# A nanobody on a Streptococcus LytR/AlgR-family regulator: reading the interface

Let's start with the two chains. The target is a LytR/AlgR family response regulator transcription factor from Streptococcus, perhaps only one domain of it; proteins of this family control gene expression.

Target sequence: MTDAELQEAIDSVLLHAYHNLSQTVSESAFVFKNGHSHIQVPFADILYFETSPTIHKVVLTTKSGHMEFYGKVSDIAKADDRLYQSHRSFVVNPENIVEVDRTNGIVHFENGESCFFSKLKLRGLIDRIEGR

Starting nanobody (VHH): QVQLVESGGGLVQPGGSLRLSCAASGIISNIIMTGWYRQAPGKQRELVARSIGAYSTKYADSVKGRFTISRDNDKSTVYLQMNSLKPEDTAVYYCNIVQRHPDDDDTDESWGQGTQVTVSS

This is the structural model for those sequences.
């Protein structure tokens, strides 16, 4: 094997590894599009979505910050089955939940953020947290 | 039903302080969230501070270290201490609470009518 052939083989391996990493990053993202909004964020960063005080808007809270965009929390929940609508105003990422306060109907996340769940959603919420 | 009345707004110089109060009255059950929002002219209402449960407090980045949300001992009055005020803090400030009803586990959100804060030289 010549040096040139070795370099081409190394380049090919690096290109395939990059392609596979790009597919993995795409599967690890949350993507939401409608006529007004195009949101793409790492799924692992998502804590929860909340109905905004601004009509027709949703606030996304992540590990690093917040963003507001046009949408409804119910459409967010339908867009990605890894998410769970815990309350009429909240959609949570179960992967980032650290505690469920059943007495007060509160969900706690790693960074000190919190939101609500309703009584009827508790069983589904626990199933999502425990079932992977 | 809960009624919320804000007070403590006014005109203040940059660098000054104000303490906003929000008195809750009526039928009060389990208050699980207290908060303050604000709306400047031509802008949308935004979160300033909120407290959920005993341990979860969240502030907008623009007010961290300057503003503090708190409640009194009987938990019927919510406060926002605002220090080091800037012209960008000029807005109508709204008190907000969420209650969980013991009978049906539903939540009710209540809002005050707002108090004006103006920061100008």
């Amino acid at each position: 094997m010549t040096d040139a052939e070795l370099q081409e083989a190394i380049d090919s391996v690096l290109l395939h590894a990059y392609h596979n990493l790009s597919q993995t990053v795409s599967e690890s993202a949350f993507v939401f599009k409608n006529g007004h909004s195009h949101i793409q964020v790492p799924f692992a960063d998502i804590l929860y979505f909340e109905t905004s005080p601004t009509i027709h808007k949703v606030v996304l809270t992540t590990k690093s910050g917040h963003m507001e965009f046009y949408g409804k929390v119910s459409d967010i929940a339908k867009a990605d089955d890894r998410l769970y609508q815990s309350h009429r105003s909240f959609v949570v990422n179960p992967e980032n939940i650290v505690e469920v306060d059943r007495t007060n109907g509160i969900v706690h996340f790693e960074n000190g953020e919190s939101c609500f769940f309703s009584k009827l959603k508790l069983r589904g919420l626990i199933d999502r947290i425990e079932g992977r | 039903q809960v009624q919320l009345v804000e007070s403590g707004g006014g005109l203040v110089q940059p660098g000054g302080s104000l303490r906003l109060s929000c008195a809750a009255s009526g039928i009060i059950s389990n208050i699980i969230m207290t908060g303050w929002y604000r709306q400047a002219p031509g802008k949308q209402r935004e979160l300033v501070a909120r407290s959920i449960g005993a341990y979860s407090t969240k502030y907008a980045d623009s007010v961290k270290g300057r503003f503090t949300i708190s409640r009194d001992n009987d938990k019927s009055t919510v406060y926002l201490q605002m220090n080091s005020l800037k012209p960008e803090d000029t807005a109508v400030y709204y008190c907000n609470i969420v209650q969980r009803h013991p009978d049906d586990d539903d939540t009710d959100e209540s809002w005050g009518q707002g108090t004006q804060v103006t920061v100008s030289s």

Residues are numbered sequentially along each chain, not by an antibody scheme. Nobody has made or tested any binder described here: the structures are computed, and every effect on binding is a prediction. Each mutant was built on the working design, and replaced it only if its predicted affinity was higher.

## The site

The centre of the site was target F116, a strand residue touched by binder I32 and M33 (CDR1), I52 (CDR2) and V98 (CDR3). Around it lay two target acids, E50 and E113, a loop containing N104, a basic patch at H87 and R88, and K119 at the start of a helix. Framework residues Y37, Q44 and R45 rested near target P53 and T54.

## Around F116: CDR1, CDR2 and the base of CDR3

The first mutant combined I52→L, R100→D and T107→R. I52 packed against target I106, S114 and F116; R100 hydrogen-bonded through its side chain to the backbone of N104, G105 and F117; T107 bonded to H87 and, through its backbone, to R88. Predicted affinity fell. The model gave no reliable placement, so the new contacts are unknown. Perhaps the shorter, acidic D100 could not replace arginine's bonds.

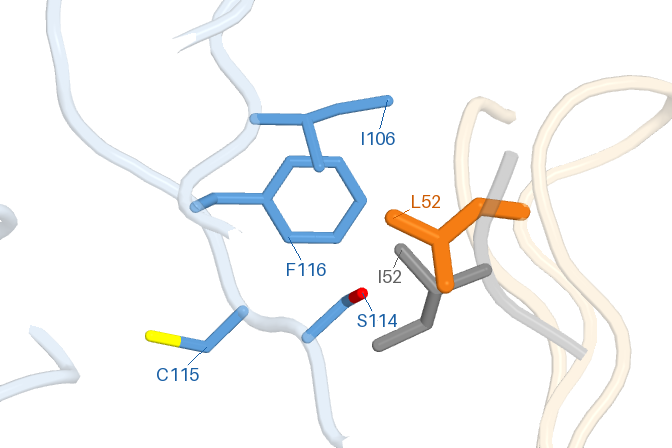
I52→L beside target I106, S114, C115 and F116, with the old side chain in gray, the new one in orange and the target in blue. Only one of the repeated predictions is pictured each time, with dashes for its possible hydrogen bonds; some don't hold up in repeat predictions, and the text doesn't count them.

Next came R50→Y with D105→N. R50 formed a salt bridge with target E50 and a hydrogen bond to Y48, while D105 lay on K119 and bonded to its backbone. Predicted affinity was lower, again without a trustworthy pose. Tyrosine carries no positive charge for E50, a likely part of the loss.

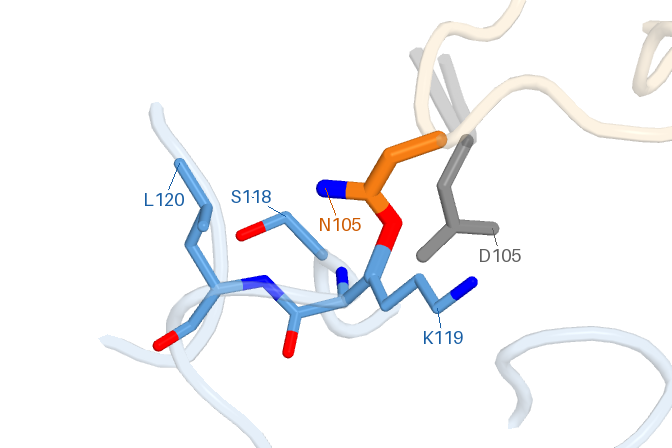
D105→N near target S118, K119 and L120.

Another mutant carried G53→E, S56→L and R100→Y. G53 only grazed target I106; S56 used its side chain to bond to S114 and the backbone of G112; R100 still held its three backbone partners. Predicted affinity decreased, and the pose was too uncertain to read. Leucine cannot hydrogen-bond through its side chain, so S56's bonds were probably lost.

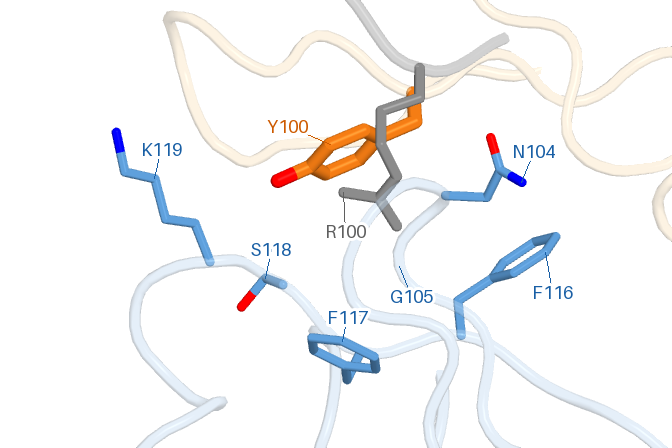
R100→Y laid onto the earlier design's pose, with target N104, G105, F116, F117, S118 and K119.

N30→D, I52→L and T107→K were then tried together. N30 hydrogen-bonded to target N104, I52 sat against the F116 patch, and T107 held H87 and R88. The predicted affinity of this mutant was lower, and its contacts could not be resolved. One plausible cost was lysine's positive charge arriving near R88.

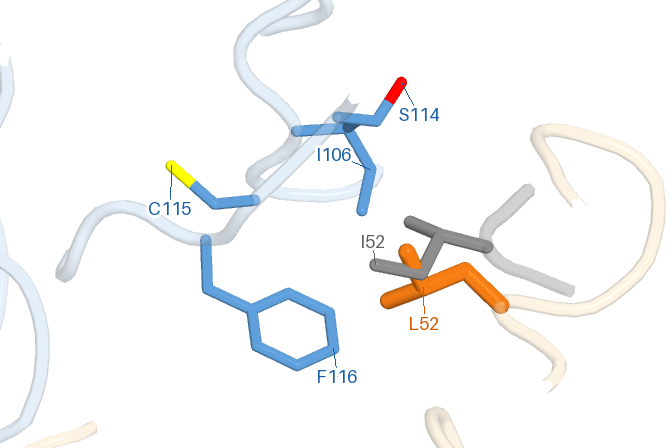
I52→L with target I106, S114, C115 and F116.

The following mutant joined I32→R, R50→S and I52→L. I32 packed on F116, R50 paired with target E50, and I52 covered I106, S114 and F116. Down went predicted affinity, with no dependable view of the new side chains. A charged arginine was probably a poor substitute for isoleucine against aromatic F116.

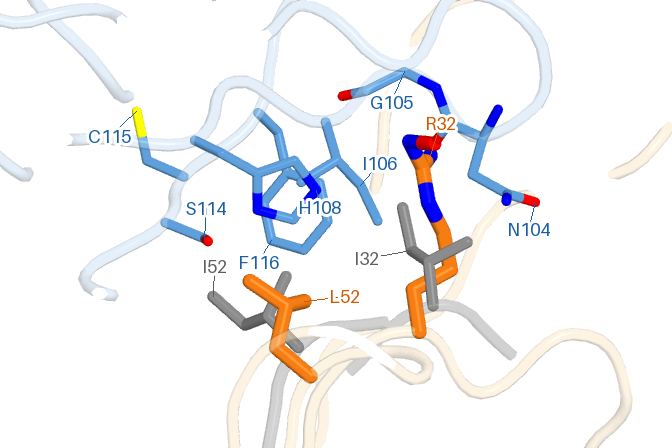
I32→R and I52→L near target N104, G105, I106, H108, S114, C115 and F116.

N30→D returned with I32→P and S56→G, touching the bond to N104, the packing on F116 and the bonds to G112 and S114. Predicted affinity fell here too, and the placement stayed unclear. Glycine has no side chain with which to make serine's bonds, which may explain some of the drop.

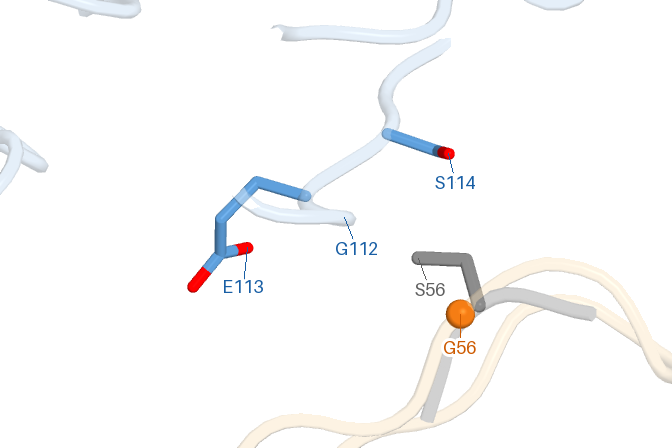
S56→G beside target G112, E113 and S114.

R50→S, I52→L and S56→E changed three CDR2 neighbours: the partner of target E50, the residue packed on F116, and the one bonded to G112 and S114. The result was a decrease in predicted affinity, without a usable pose. Serine's lack of charge would have cost the salt bridge with E50.

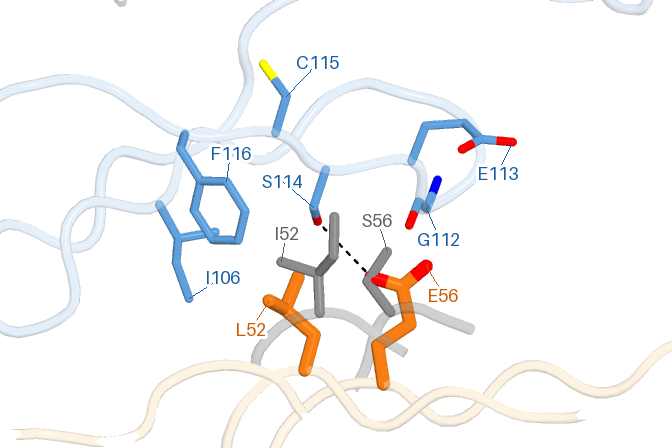
I52→L and S56→E with target I106, G112, E113, S114, C115 and F116.

I32→Q and V98→L both altered side chains packed on F116. Predicted affinity was lower, and the new contacts could not be assigned. Glutamine's polar end was probably less at home against the phenylalanine; whether V98→L mattered is unresolved.

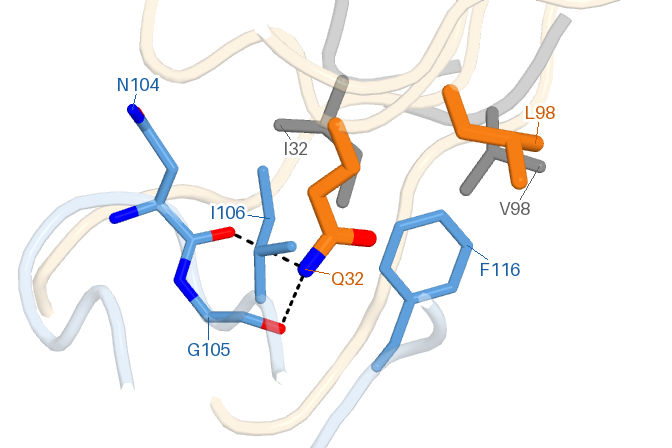
I32→Q and V98→L around target N104, G105, I106 and F116.

## The outer edge of CDR2

Moving outward, a mutant paired Y55→R with K58→R. Y55 had no steady target contact, whereas K58 bonded to T61 and formed a salt bridge with E113. Predicted affinity rose, and this became the working design. R55 now formed a salt bridge with target E99 and packed on H108; R58 kept E113 and T61 and added a bond to Y48. The extra pairing of opposite charges at E99 is a reasonable explanation, though the two mutations were not separated.

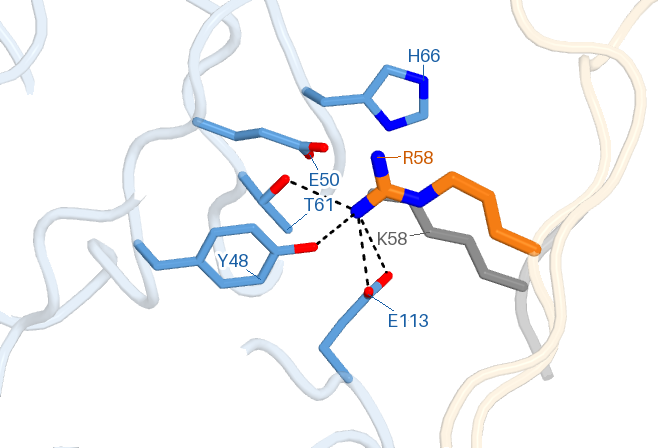
K58→R among target Y48, E50, T61, H66 and E113.

## CDR3 over the N104 loop and K119

M33→Q, R100→W and D105→P came next. In the working design M33 packed on F116, R100 now bonded only to the backbone of F117, and D105 lay on K119 and L120 while bonding to the backbone of L120. Predicted affinity was about the same, so the working design stayed. Q33 still touched F116, W100 packed on T103, N104 and G105, and P105 made a backbone-to-backbone bond with K119. New packing probably offset the lost side-chain bonds.

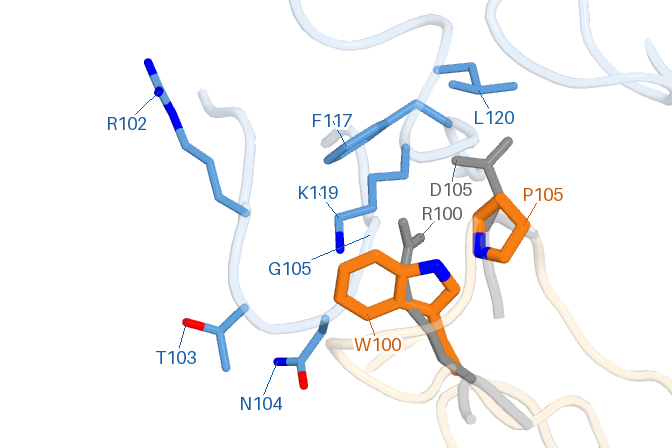
R100→W and D105→P near target R102, T103, N104, G105, F117, K119 and L120.

A further mutant held I32→Y, S56→F and D106→Y. I32 packed on N104, I106 and F116; S56 bonded to the backbone of G112 and S114; D106 formed a salt bridge with R88. Predicted affinity fell steeply. The pose shifted: Y32 lost steady contact, F56 touched only H108, and Y106 stayed on R88 without the salt bridge. The bond from N30 to N104 also went. Bulky residues probably fitted poorly here, but the blame cannot be divided.

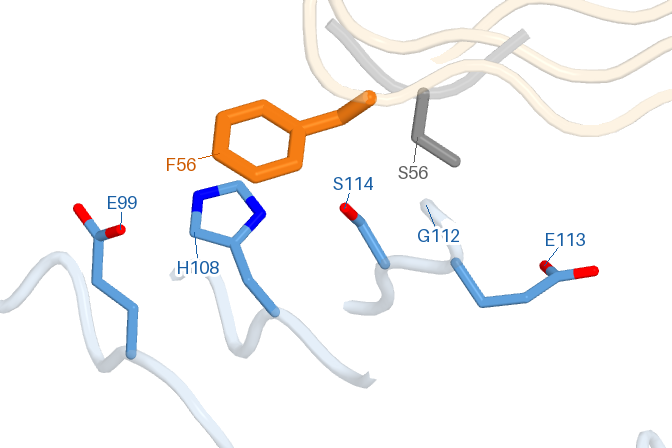
S56→F with target E99, H108, G112, E113 and S114.

R100→Y, H101→P and D104→E followed. R100 bonded to the backbone of F117; H101 and D104 had no steady target contact. Predicted affinity increased, and the mutant became the working design. Y100 packed on T103, N104, G105 and K119, while the backbones of P101 and E104 bonded to K119. D105 gave up its packing on K119 and its bond to L120. Tyrosine's broad aromatic ring likely helped, though its share is not isolated.

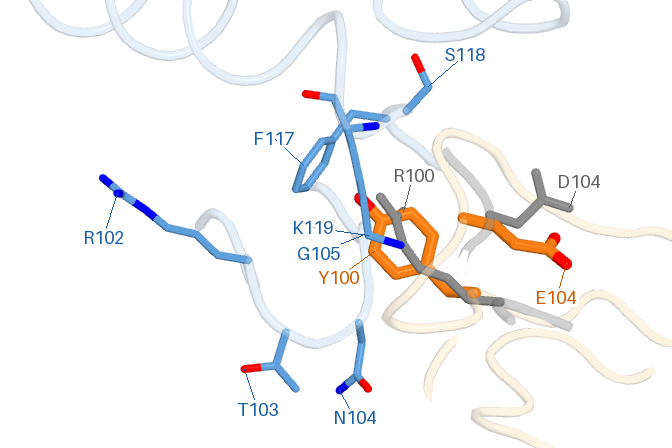
R100→Y and D104→E near target R102, T103, N104, G105, F117, S118 and K119.

I32→V and E104→Q were tested as a pair. I32 packed on N104, I106 and F116, and E104 met K119 through its backbone. Predicted affinity was essentially unchanged, and the working design stood. V32 kept N104 and F116 but lost I106; Q104 kept its backbone bond, although P101 lost its own. Valine is also greasy, which probably kept the F116 contact acceptable.

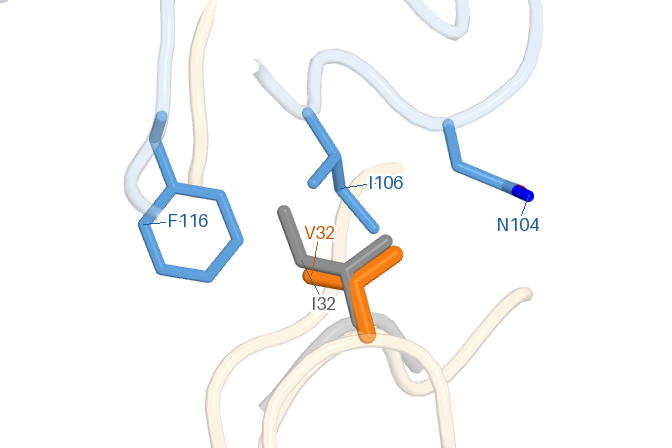
I32→V beside target N104, I106 and F116.

Then came Y100→W, E104→D and D108→S. Y100 packed across T103, N104, G105 and K119, E104 bonded to K119 through its backbone, and D108 touched nothing steadily. Predicted affinity was lower. Yet W100 kept all those contacts and added F117, and D104 kept its bond. P101 lost its bond to K119, but so it had in the previous mutant; the contacts do not explain this result.

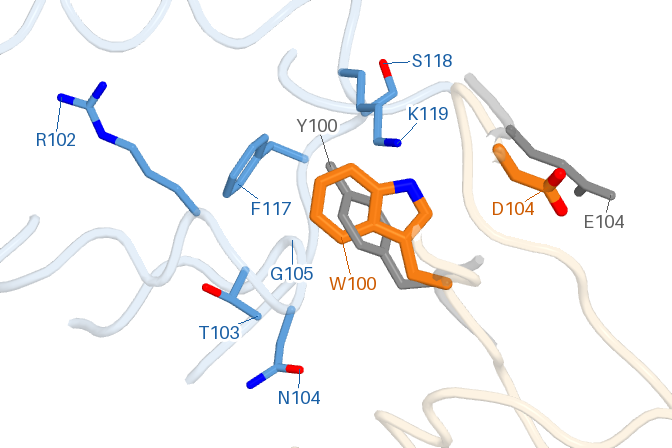
Y100→W and E104→D with target R102, T103, N104, G105, F117, S118 and K119.

Y100→D was joined by T107→I. Y100 covered the N104 loop and K119; T107 bonded to H87 and packed on F116. Predicted affinity decreased and the pose shifted. D100 had no steady contact, while I107 packed on H87, F90 and F116. V98 left F116, and Y37 left P53. Small, charged aspartate could not supply tyrosine's aromatic packing, a probable contributor.

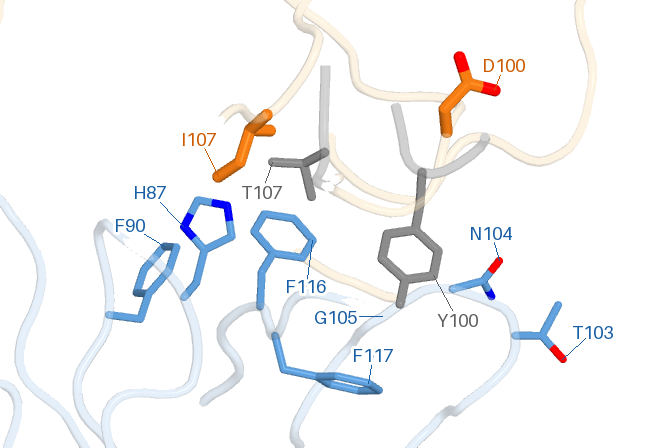
Y100→D and T107→I near target H87, F90, T103, N104, G105, F116 and F117.

## From CDR1 to the far side of CDR3

N30→H, I32→Q and D106→Y spanned the interface. N30 bonded to N104, I32 packed on N104, I106 and F116, and D106 bonded to H87 and rested on S118. Predicted affinity dropped by a large margin. H30 made no steady contact, Q32 scarcely reached F116, and Y106 kept only a backbone bond to H87. V98 lost F116, and T107 lost H87. Polar Q32 was probably a weak match for F116, one of several possible causes.

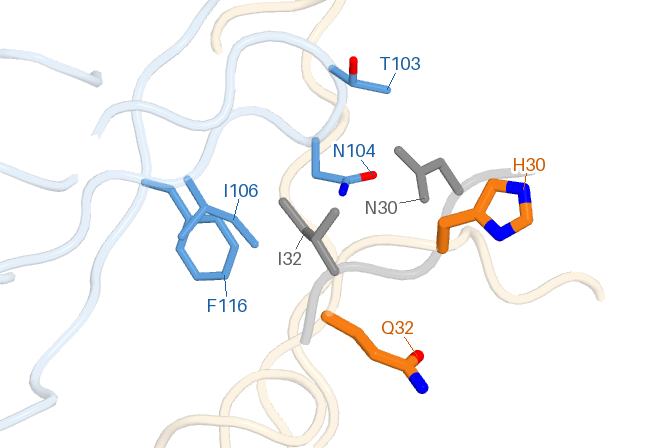
I32→Q and N30→H around target T103, N104, I106 and F116.

T34→I, D105→P and D108→T were combined next. T34 and D108 had no steady target contact; D105 shared a backbone-to-backbone bond with K119 and packed on L120. Predicted affinity was higher, making this the working design. P105 kept both contacts, and I34 and T108 still touched nothing steadily, so the contacts do not explain the gain.

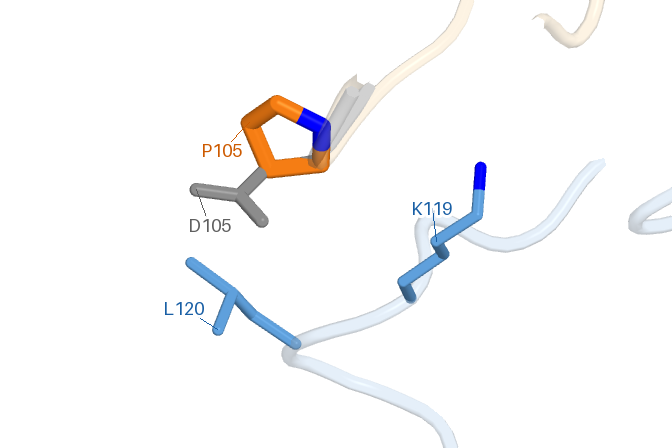
D105→P beside target K119 and L120.

## The assembled interface

That working design was the best overall, with predicted affinity far higher than the starting nanobody's and a moderately confident predicted interface. It carried T34→I, Y55→R, K58→R, R100→Y, H101→P, D104→E, D105→P and D108→T.

Final design: QVQLVESGGGLVQPGGSLRLSCAASGIISNIIMIGWYRQAPGKQRELVARSIGARSTRYADSVKGRFTISRDNDKSTVYLQMNSLKPEDTAVYYCNIVQYPPDEPDTTESWGQGTQVTVSS

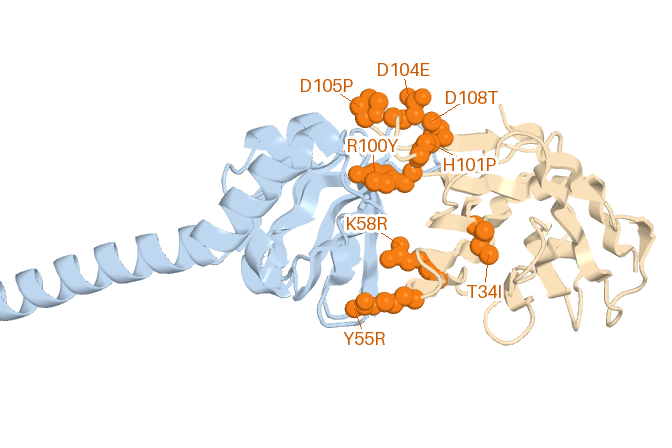
The whole final complex, with the target in pale blue, the binder in pale orange and the side chains that differ from the start as orange spheres.

## What this target wants from a binder

Around target F116, the predictions favor greasy side chains. Position 32 suits isoleucine, with valine apparently tolerated; arginine, proline, glutamine and tyrosine all appeared in weaker predicted mutants. I52 and V98 are best kept, though leucine was never tested alone at either.

For the acids, the predictions favor arginine: R50 for target E50, R55 for E99 and R58 for E113. Position 56 wants a small side chain that can hydrogen-bond, since leucine, glycine, glutamate and phenylalanine all came with losses.

Over the N104 loop, tyrosine at 100 is favored with some doubt: it appeared in one weaker mutant as well as the improved one. Tryptophan gave mixed results, and aspartate is best avoided. N30 is worth keeping for its bond to N104. At K119, backbone bonds from 101, 104 and 105 matter more visibly than side chains, and proline fits at 105.

Near H87 and R88, the predictions favor keeping D106 and T107. Tyrosine at 106 accompanied both of the steepest losses, and arginine, lysine and isoleucine at 107 all came with lower predicted affinity. Because most mutations travelled in company, these remain leanings, best checked one change at a time.